# Designing an antibody Fv against a bacterial SCP orthologue domain-containing protein

The target is a bacterial SCP orthologue domain-containing protein: MQGRTALAGWVGGDRERSTVATAVRYSLEELGLVAPGRSVEVRVPPYGAVQVIAGQVHRRGTPPNVVEMSADTWLALVVGELGWDEALSSGSVSASGGRSDLTPYLPLMRSPR

Starting Fv, numbered sequentially along each chain: VH: QVQLQESGPGLVKPSETLSLTCTVSGFSDFLYREHWVRQAPGKGLEWLGVIVNDEFTYYNTPFTSRLTISVDTSKNQFSLKLSSVTAADTAVYYCARREMSGEMHWGQGTLVTVSS VL: EIVLTQSPDFQSVTPKEKVTITCRASQSVEFFLHWYQQKPDQSPKLLIKHASILVSGIPSRFSGSGSGTDFTLTINSLEAEDAATYYCQQSYSTPWTFGQGTKLEIK

Folding the sequences together gives this model.
């Protein structure tokens, strides 16, 4: 599926479920590629989740840190519409654990200059 | 700091094409959105369209047949062409760009008058 | 198309008073609602993004609240320089739309 196209569609205001779902799954997969690891679980219900960021995990391999947000919040962070600190302070992101800061990996999508 | 400046003719004859260019100065290295917005004299703001990541364009419904937004990345410019203009297209035209921080930067605006 | 309706259309205000401007959307825009200030012969200036986030450099007397369909811009202690027209704007879906504007004047 065309994740870049779905993301651009969302930026342009397309809110169809298939567009949102494709954009979220694409961007979560991209986060997993740029920030490999299992110390943080990023959840964007109902569309998906990814485990990311190197670091310590529980003895059973489960992430000690969880972040959760809506698709609109996640996609706004992905494209730079919203900053991580702004999302936390406004309550748009639910975060637990001491190492759930996604700032180093956001915004996620780059374009050539 | 990102700055935008509109340029183009201030007077356009009816039925001709209105053509404006926005020159962007300053650095940008991420997915960005470049918009055109207009404001008829004494009226509110009207969004015309956007180009996303230099590839994807979205136009306001009344303009889909007349409006083209394009980019010249080598010159850091994006442009508006609005064909078949009438007096109703007389307005101040603004270009705008959303930065990676989520902030919105606007050009100064340029008045375009459609008149014989 | 999402219609944004502001209230009031016009308000004459004494300095240091609290000013409240409302914006109602015809359908939910979640938190994708922004507030702009426009002075005569100037470009719009973003004050509040995402309903409640104050833009860097904007005085703390400005604040925003709300979500979904009902939003409020507040100026806690009006200054003379705040005389302007204020617009709400949604970026939830295309076309982007603006409210009709609220003009504030100083008594």
């Amino acid at each position: 599926m065309q994740g870049r196209t779905a993301l651009a569609g969302w930026v342009g205001g397309d809110r169809e479920r298939s567009t949102v779902a494709t954009a979220v799954r694409y961007s979560l997969e991209e986060l997993g590629l740029v920030a490999p690891g299992r110390s943080v679980e990023v959840r964007v219900p109902p569309y998906g989740a990814v485990q990311v960021i190197a670091g310590q995990v529980h003895r059973r391999g489960t992430p000690p840190n969880v972040v959760e947000m809506s698709a609109d919040t996640w996609l706004a962070l992905v494209v730079g519409e919203l900053g991580w600190d702004e999302a936390l302070s406004s309550g748009s992101v639910s975060a637990s654990g001491g190492r759930s800061d996604l700032t180093p990996y956001l915004p996620l999508m780059r374009s050539p200059r | 700091q990102v700055q935008l400046q509109e340029s183009g003719p201030g007077l356009v004859k009816p039925s001709e094409t209105l053509s404006l260019t926005c020159t962007v100065s300053g650095f940008s290295d991420f997915l960005y959105r470049e918009h055109w917005v207009r404001q008829a004299p004494g009226k509110g703001l009207e969004w015309l369209g956007v180009i996303v990541n230099d590839e994807f364009t979205y136009y306001n419904t009344p303009f889909t047949s007349r409006l083209t937004i394009s980019v010249d990345t080598s010159k850091n410019q994006f442009s508006l062409k609005l064909s078949s203009v009438t007096a109703a297209d007389t307005a101040v035209y603004y270009c705008a760009r959303r930065e990676m921080s989520g902030e919105m930067h606007w050009g100064q605006g340029t008045l375009v008058t459609v008149s014989s | 198309e999402i219609v944004l309706t502001q209230s009031p259309d016009f308000q004459s205000v004494t300095p240091k008073e609290k000013v409240t401007i409302t914006c109602r959307a015809s359908q939910s825009v979640e938190f994708f609602l922004h507030w702009y200030q426009q002075k005569p012969d100037q470009s719009p200036k973003l004050l509040i993004k995402h309903a409640s986030i104050l833009v860097s450099g904007i005085p703390s007397r400005f604040s925003g609240s709300g979500s979904g369909t009902d939003f409020t811009l507040t100026i806690n202690s009006l200054e003379a320089e705040d005389a302007a027209t204020y617009y709400c704007q949604q970026s939830y879906s295309t076309p982007w739309t603006f409210g009709q504007g609220t003009k504030l004047e100083i008594k």

All structures and outcomes here are predictions, not measurements.

## The heavy and light chain loops

What does VH p.Phe30Leu + VH p.Val52Leu + VL p.Phe31Tyr + VL p.Ser91Ile do to the starting design, the first parent?

Predicted binding is weaker. In the parent, VH Phe30 rests on target Val79 and Pro107 through Arg110, VH Val52 on target Ala8 and Val11, and VL Phe31 on target Thr73. The variant cannot be placed reliably, so the cause is unclear.

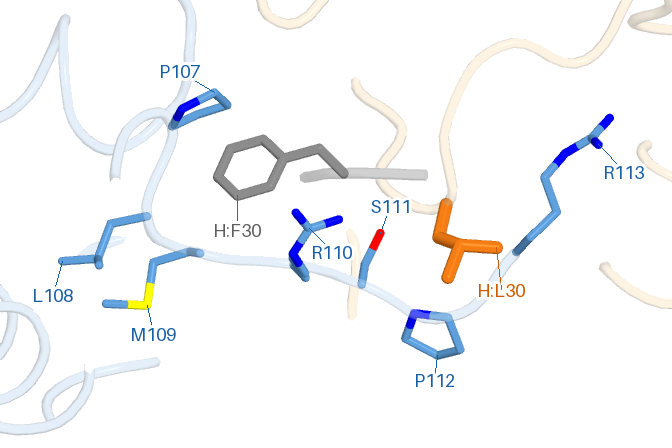
VH p.Phe30Leu overlaid on the parent's pose near target Pro107 through Arg113, with the old side chain gray, the new orange and the target blue. The close-ups each come from a single predicted structure, whose polar contacts are dashed; the text follows the consensus of the predictions, so the two can differ.

How does VH p.Glu55Lys + VL p.Tyr92Gly + VL p.Ser93Thr fare?

It is predicted to bind worse, and its pose is uncertain. The parent's VH Glu55 forms a salt bridge with target Arg4, which lysine might repel. Glycine also removes the VL Tyr92 ring that lies against target Arg15.

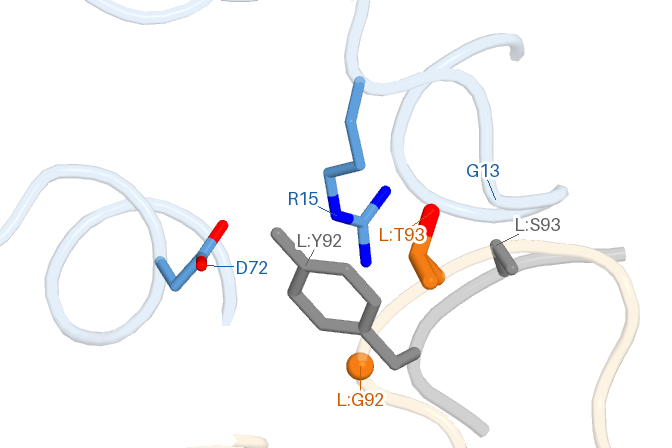
VL p.Tyr92Gly + VL p.Ser93Thr near target Gly13 and Arg15.

What follows from VH p.Arg33Ala + VH p.Phe56Ile + VH p.Tyr58Leu + VL p.Phe31Leu?

Predicted affinity is lower. Alanine cannot reproduce the salt bridge from VH Arg33 to target Glu81, and three rings that covered target Thr5, Ala8, Gly12 and Thr73 disappear. Without a dependable pose, these remain possible causes only.

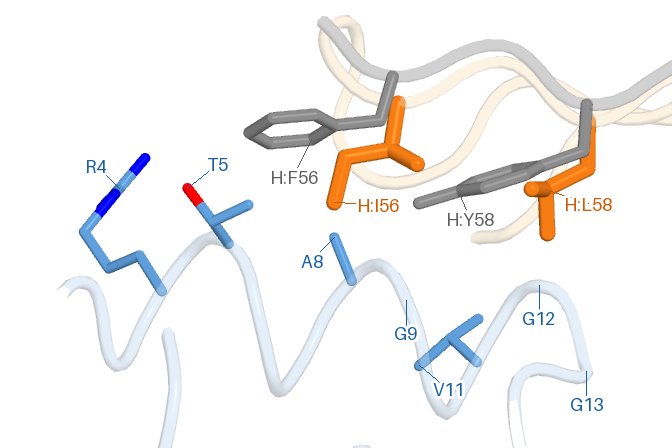
VH p.Phe56Ile + VH p.Tyr58Leu overlaid on the parent's pose near target Thr5, Ala8 and Gly12.

What about VH p.Phe56Val + VL p.Phe32Tyr + VL p.Thr94Gln?

The modelled interaction gets weaker, and no clear pose emerges. Valine may cover target Thr5 and Ala8 less well, or the added hydroxyl may fit poorly where VL Phe32 meets target Trp10 and Asp72.

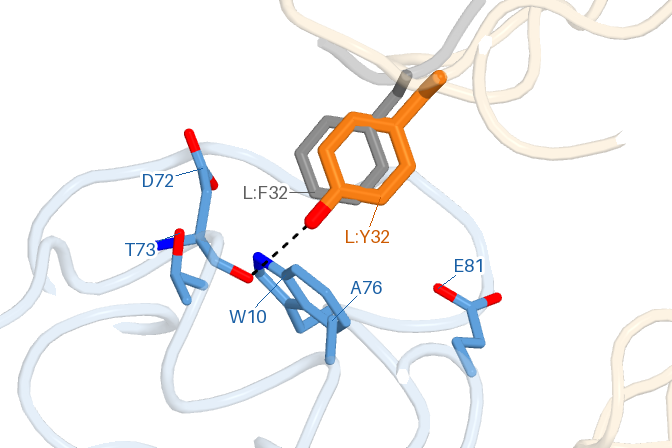
VL p.Phe32Tyr near target Trp10 and Asp72.

## Around target Gly80 and Glu81

What is the effect of VH p.Arg33Gln + VH p.Arg98Tyr + VL p.Thr94Lys?

Predicted binding is weaker, so the starting design remains the parent. Both VH arginines pair with target Glu81, and removing them together plausibly leaves that charge uncompensated, though the pose is too uncertain to tell.

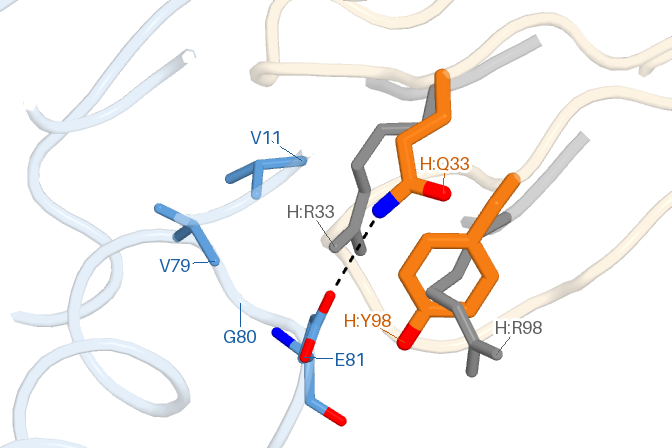
VH p.Arg33Gln + VH p.Arg98Tyr near target Val11 and Glu81.

How does VH p.Phe30Tyr + VH p.Ser101Thr + VL p.Glu30Ser compare?

It is predicted to bind better and becomes the parent. VL Glu30 sat near the like-charged target Asp72, whereas serine hydrogen-bonds to it, probably turning repulsion into attraction. VH Thr101 gains a backbone hydrogen bond with target Gly80, while VH Tyr30 keeps only target Arg110 of the phenylalanine's packing partners. Their contributions cannot be separated.

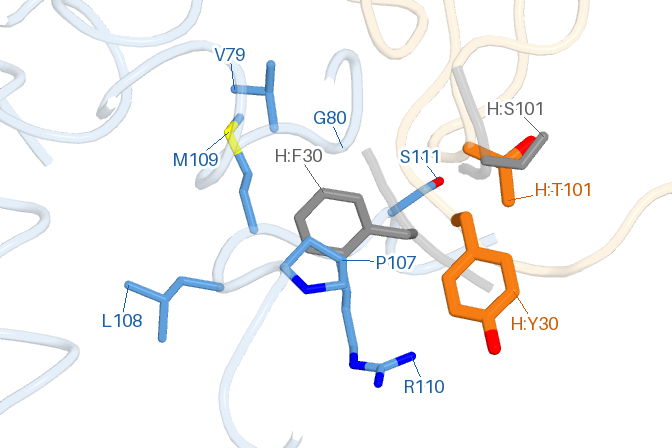
VH p.Phe30Tyr + VH p.Ser101Thr near target Gly80 and Arg110.

## The target's first helix and nearby loops

What happens with VH p.Asn53Thr + VH p.Phe56Tyr + VH p.Glu99Asp + VL p.Thr94Asn?

Predicted affinity is higher, and all four mutations are carried forward. In CDR-H2, the ring at VH 56 moves from target Thr5 and Ala8 to Gly9 and Gly12, where absent side chains leave the helix backbone accessible. VL Asn94 keeps a hydrogen bond to target Gly12 and adds a backbone one with Gly13. This closer fit may explain the gain, since VH Thr53 and VH Asp99 make little contact.

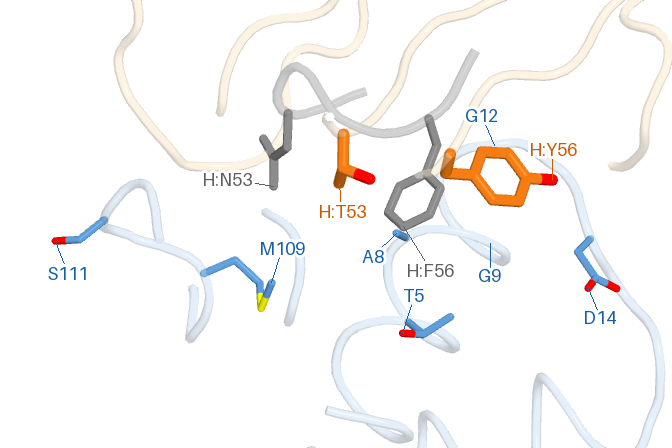
VH p.Asn53Thr + VH p.Phe56Tyr near target Ala8, Gly9 and Gly12.

What does VH p.Asp29Asn + VH p.Tyr30Phe + VH p.Gly102Ala do?

The modelled interaction gets much weaker. VH Asn29 makes no lasting contact, and VH Phe30 trades target Arg4 and Pro112 for Arg110. VH Ala102 presses on target Glu81, and CDR-H3 loses its backbone bonds to target Gly80. The added methyl may crowd this loop, but it is not tested alone.

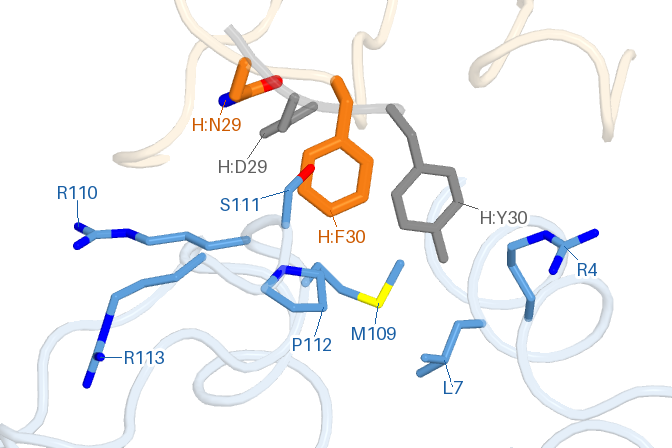
VH p.Asp29Asn + VH p.Tyr30Phe near target Arg4, Met109 and Pro112.

Where does VH p.Arg98Leu + VL p.Tyr92Val + VL p.Ser93Asn lead?

This design is predicted to bind worse. VH Leu98 still touches target Glu81, but offers its charge only hydrocarbon. In CDR-L3, VL Val92 retains the backbone bond to target Arg15 but loses the ring's packing. Either change could be costly.

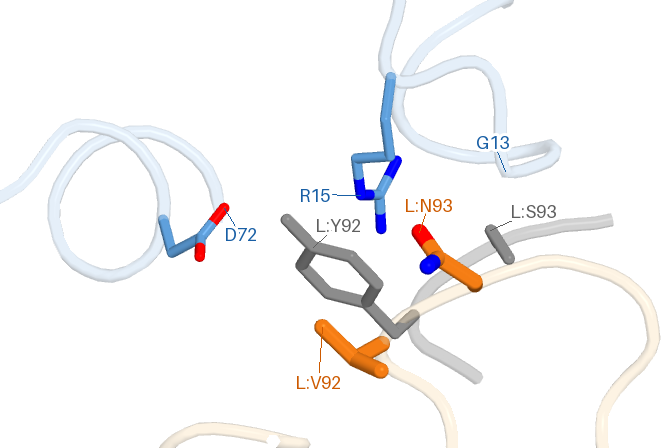
VL p.Tyr92Val + VL p.Ser93Asn near target Gly13 and Arg15.

How does VH p.Thr53Phe + VH p.Arg98Gln + VL p.Ser91Gln fare?

Predicted affinity is about the same, and the parent stays. In a shifted pose, VH Phe53 reaches target Arg4, Leu7 and Ala8, while VH Gln98 gives up the salt bridge to target Glu81. These changes may cancel, or each may matter little. VL Gln91 preserves the backbone bond to target Arg15.

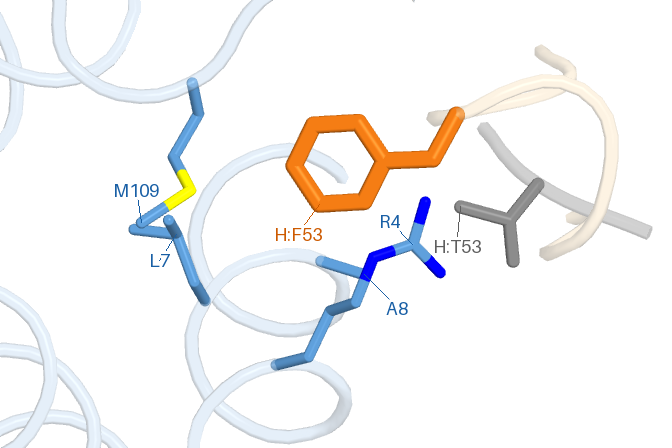
VH p.Thr53Phe near target Arg4, Leu7 and Ala8.

What comes of VL p.Phe31Leu + VL p.Ser93Thr + VL p.Asn94Ser?

Predicted binding hardly changes, and the mutations are not kept. VL Leu31 leaves target Asp72 and Thr73, and VL Ser94 loses the bonds to target Gly12 and Gly13. New hydrogen bonds, including one from VL Thr93 to the target Gly13 backbone, may compensate.

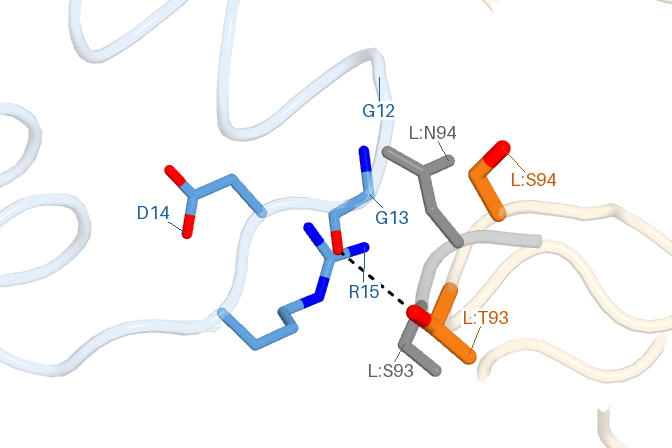
VL p.Ser93Thr + VL p.Asn94Ser near target Gly12 and Gly13.

What about VH p.Thr53Asn + VH p.Glu55Ile + VH p.Arg98Gln + VL p.Trp96Ile?

The modelled interaction stays about level, leaving the parent in place. VH Glu55 has no stable partner in this parent, whereas isoleucine lies against target Thr5 and Ala8. VH Gln98 lets go of target Glu81, but VH Arg33 forms a salt bridge there, perhaps covering the loss. VL 96 makes no persistent contact either way.

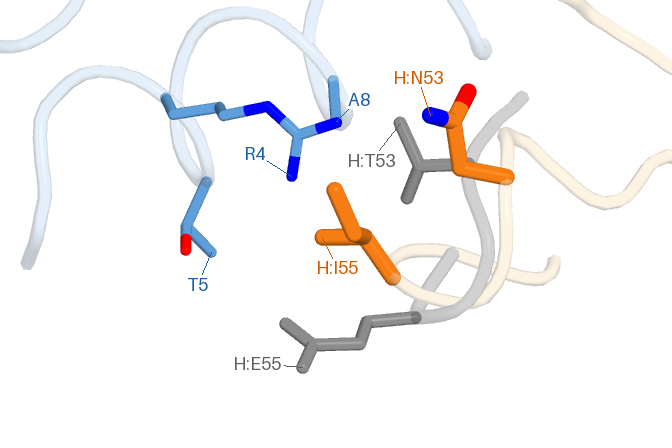
VH p.Thr53Asn + VH p.Glu55Ile near target Arg4, Thr5 and Ala8.

## The surface facing VL

What does VH p.Tyr32Val + VL p.Ile53Tyr + VL p.Ser93Gln do?

Predicted affinity is lower. VL Tyr53 meets target Glu86 as isoleucine did, and the other two positions remain marginal. VL His50 loses its packing against target Glu81, but the contacts offer no clear explanation.

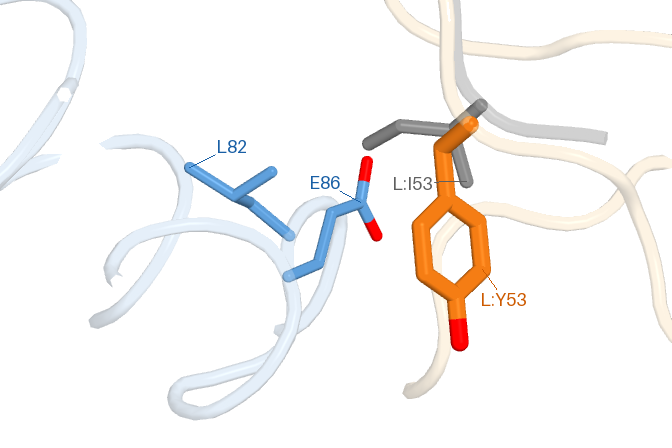
VL p.Ile53Tyr near target Leu82 and Glu86.

How does VH p.Asp29Ile + VH p.Leu31Val + VL p.Phe32Lys compare?

Predicted binding is far weaker. The VL Phe32 ring against target Trp10 and Asp72 gives way to a positive charge near target Arg15. The shorter VH Val31 loses hold of target Val79 and Met109, and the pose moves. Lost packing and repulsion probably both contribute.

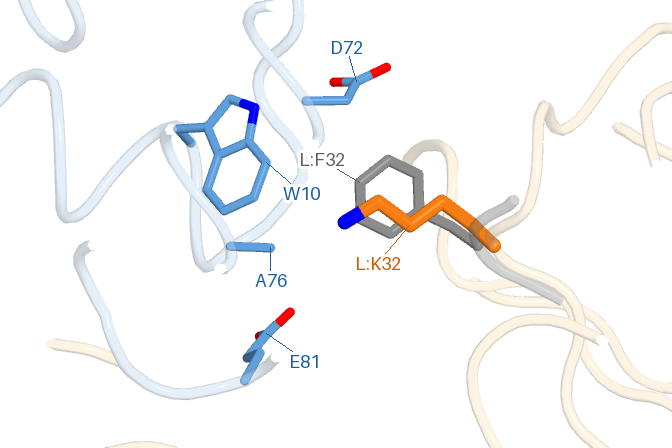
VL p.Phe32Lys near target Trp10 and Asp72.

## The surface facing VH

What follows from VH p.Glu34Leu + VH p.Glu55Ile + VH p.Arg98Gln?

The modelled interaction gets stronger, and this design becomes the parent. VH Ile55 covers target Arg4, Thr5 and Ala8, while VH Tyr30 and VH Leu31 gain contacts on the same helix. This comes despite losing the VH Arg98 salt bridge and the backbone bonds to target Gly80, so neither seems essential.

Two of these mutations appeared together earlier without a gain. The difference may lie in VH Leu34 acting indirectly, as it has no stable target contact, or in retaining VH Thr53 and VL Trp96.

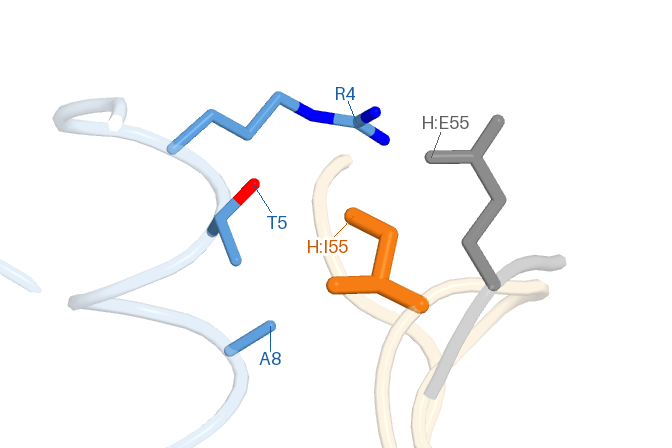
VH p.Glu55Ile near target Arg4, Thr5 and Ala8.

## The whole interface

The best design carries VH p.Phe30Tyr + p.Glu34Leu + p.Asn53Thr + p.Glu55Ile + p.Phe56Tyr + p.Arg98Gln + p.Glu99Asp + p.Ser101Thr and VL p.Glu30Ser + p.Thr94Asn. It is predicted to bind far better than the start, with a confidently modelled interface.

Its sequence: VH: QVQLQESGPGLVKPSETLSLTCTVSGFSDYLYRLHWVRQAPGKGLEWLGVIVTDIYTYYNTPFTSRLTISVDTSKNQFSLKLSSVTAADTAVYYCARQDMTGEMHWGQGTLVTVSS VL: EIVLTQSPDFQSVTPKEKVTITCRASQSVSFFLHWYQQKPDQSPKLLIKHASILVSGIPSRFSGSGSGTDFTLTINSLEAEDAATYYCQQSYSNPWTFGQGTKLEIK

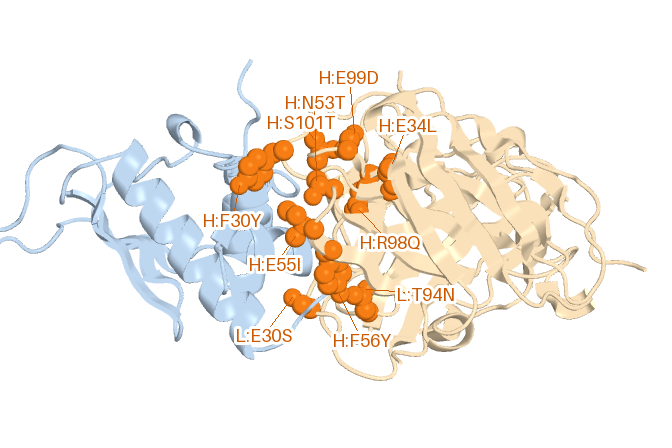
The final complex, with the target pale blue, the binder pale orange and the mutated side chains as orange spheres.

Because mutations always came in groups, preferences at single positions are inferences. On the target's first helix, the predictions favor nonpolar and aromatic cover from VH Tyr30, Leu31, Val52, Ile55 and Tyr56. At target Glu81, they favor a positive VH Arg33 and a hydrogen-bonding VL His50, while VH 98 can be a neutral, polar glutamine.

In the light chain, they favor VL Phe32 against target Trp10, a small polar VL Ser30 beside target Asp72, and CDR-L3 hydrogen bonds to target Gly12, Gly13 and Arg15.

They disfavor designs that put an acid near target Asp72 or a lysine near target Arg15, strip the rings from VH 56, VL 32 or VL 92, remove VH Arg33, or enlarge VH Gly102.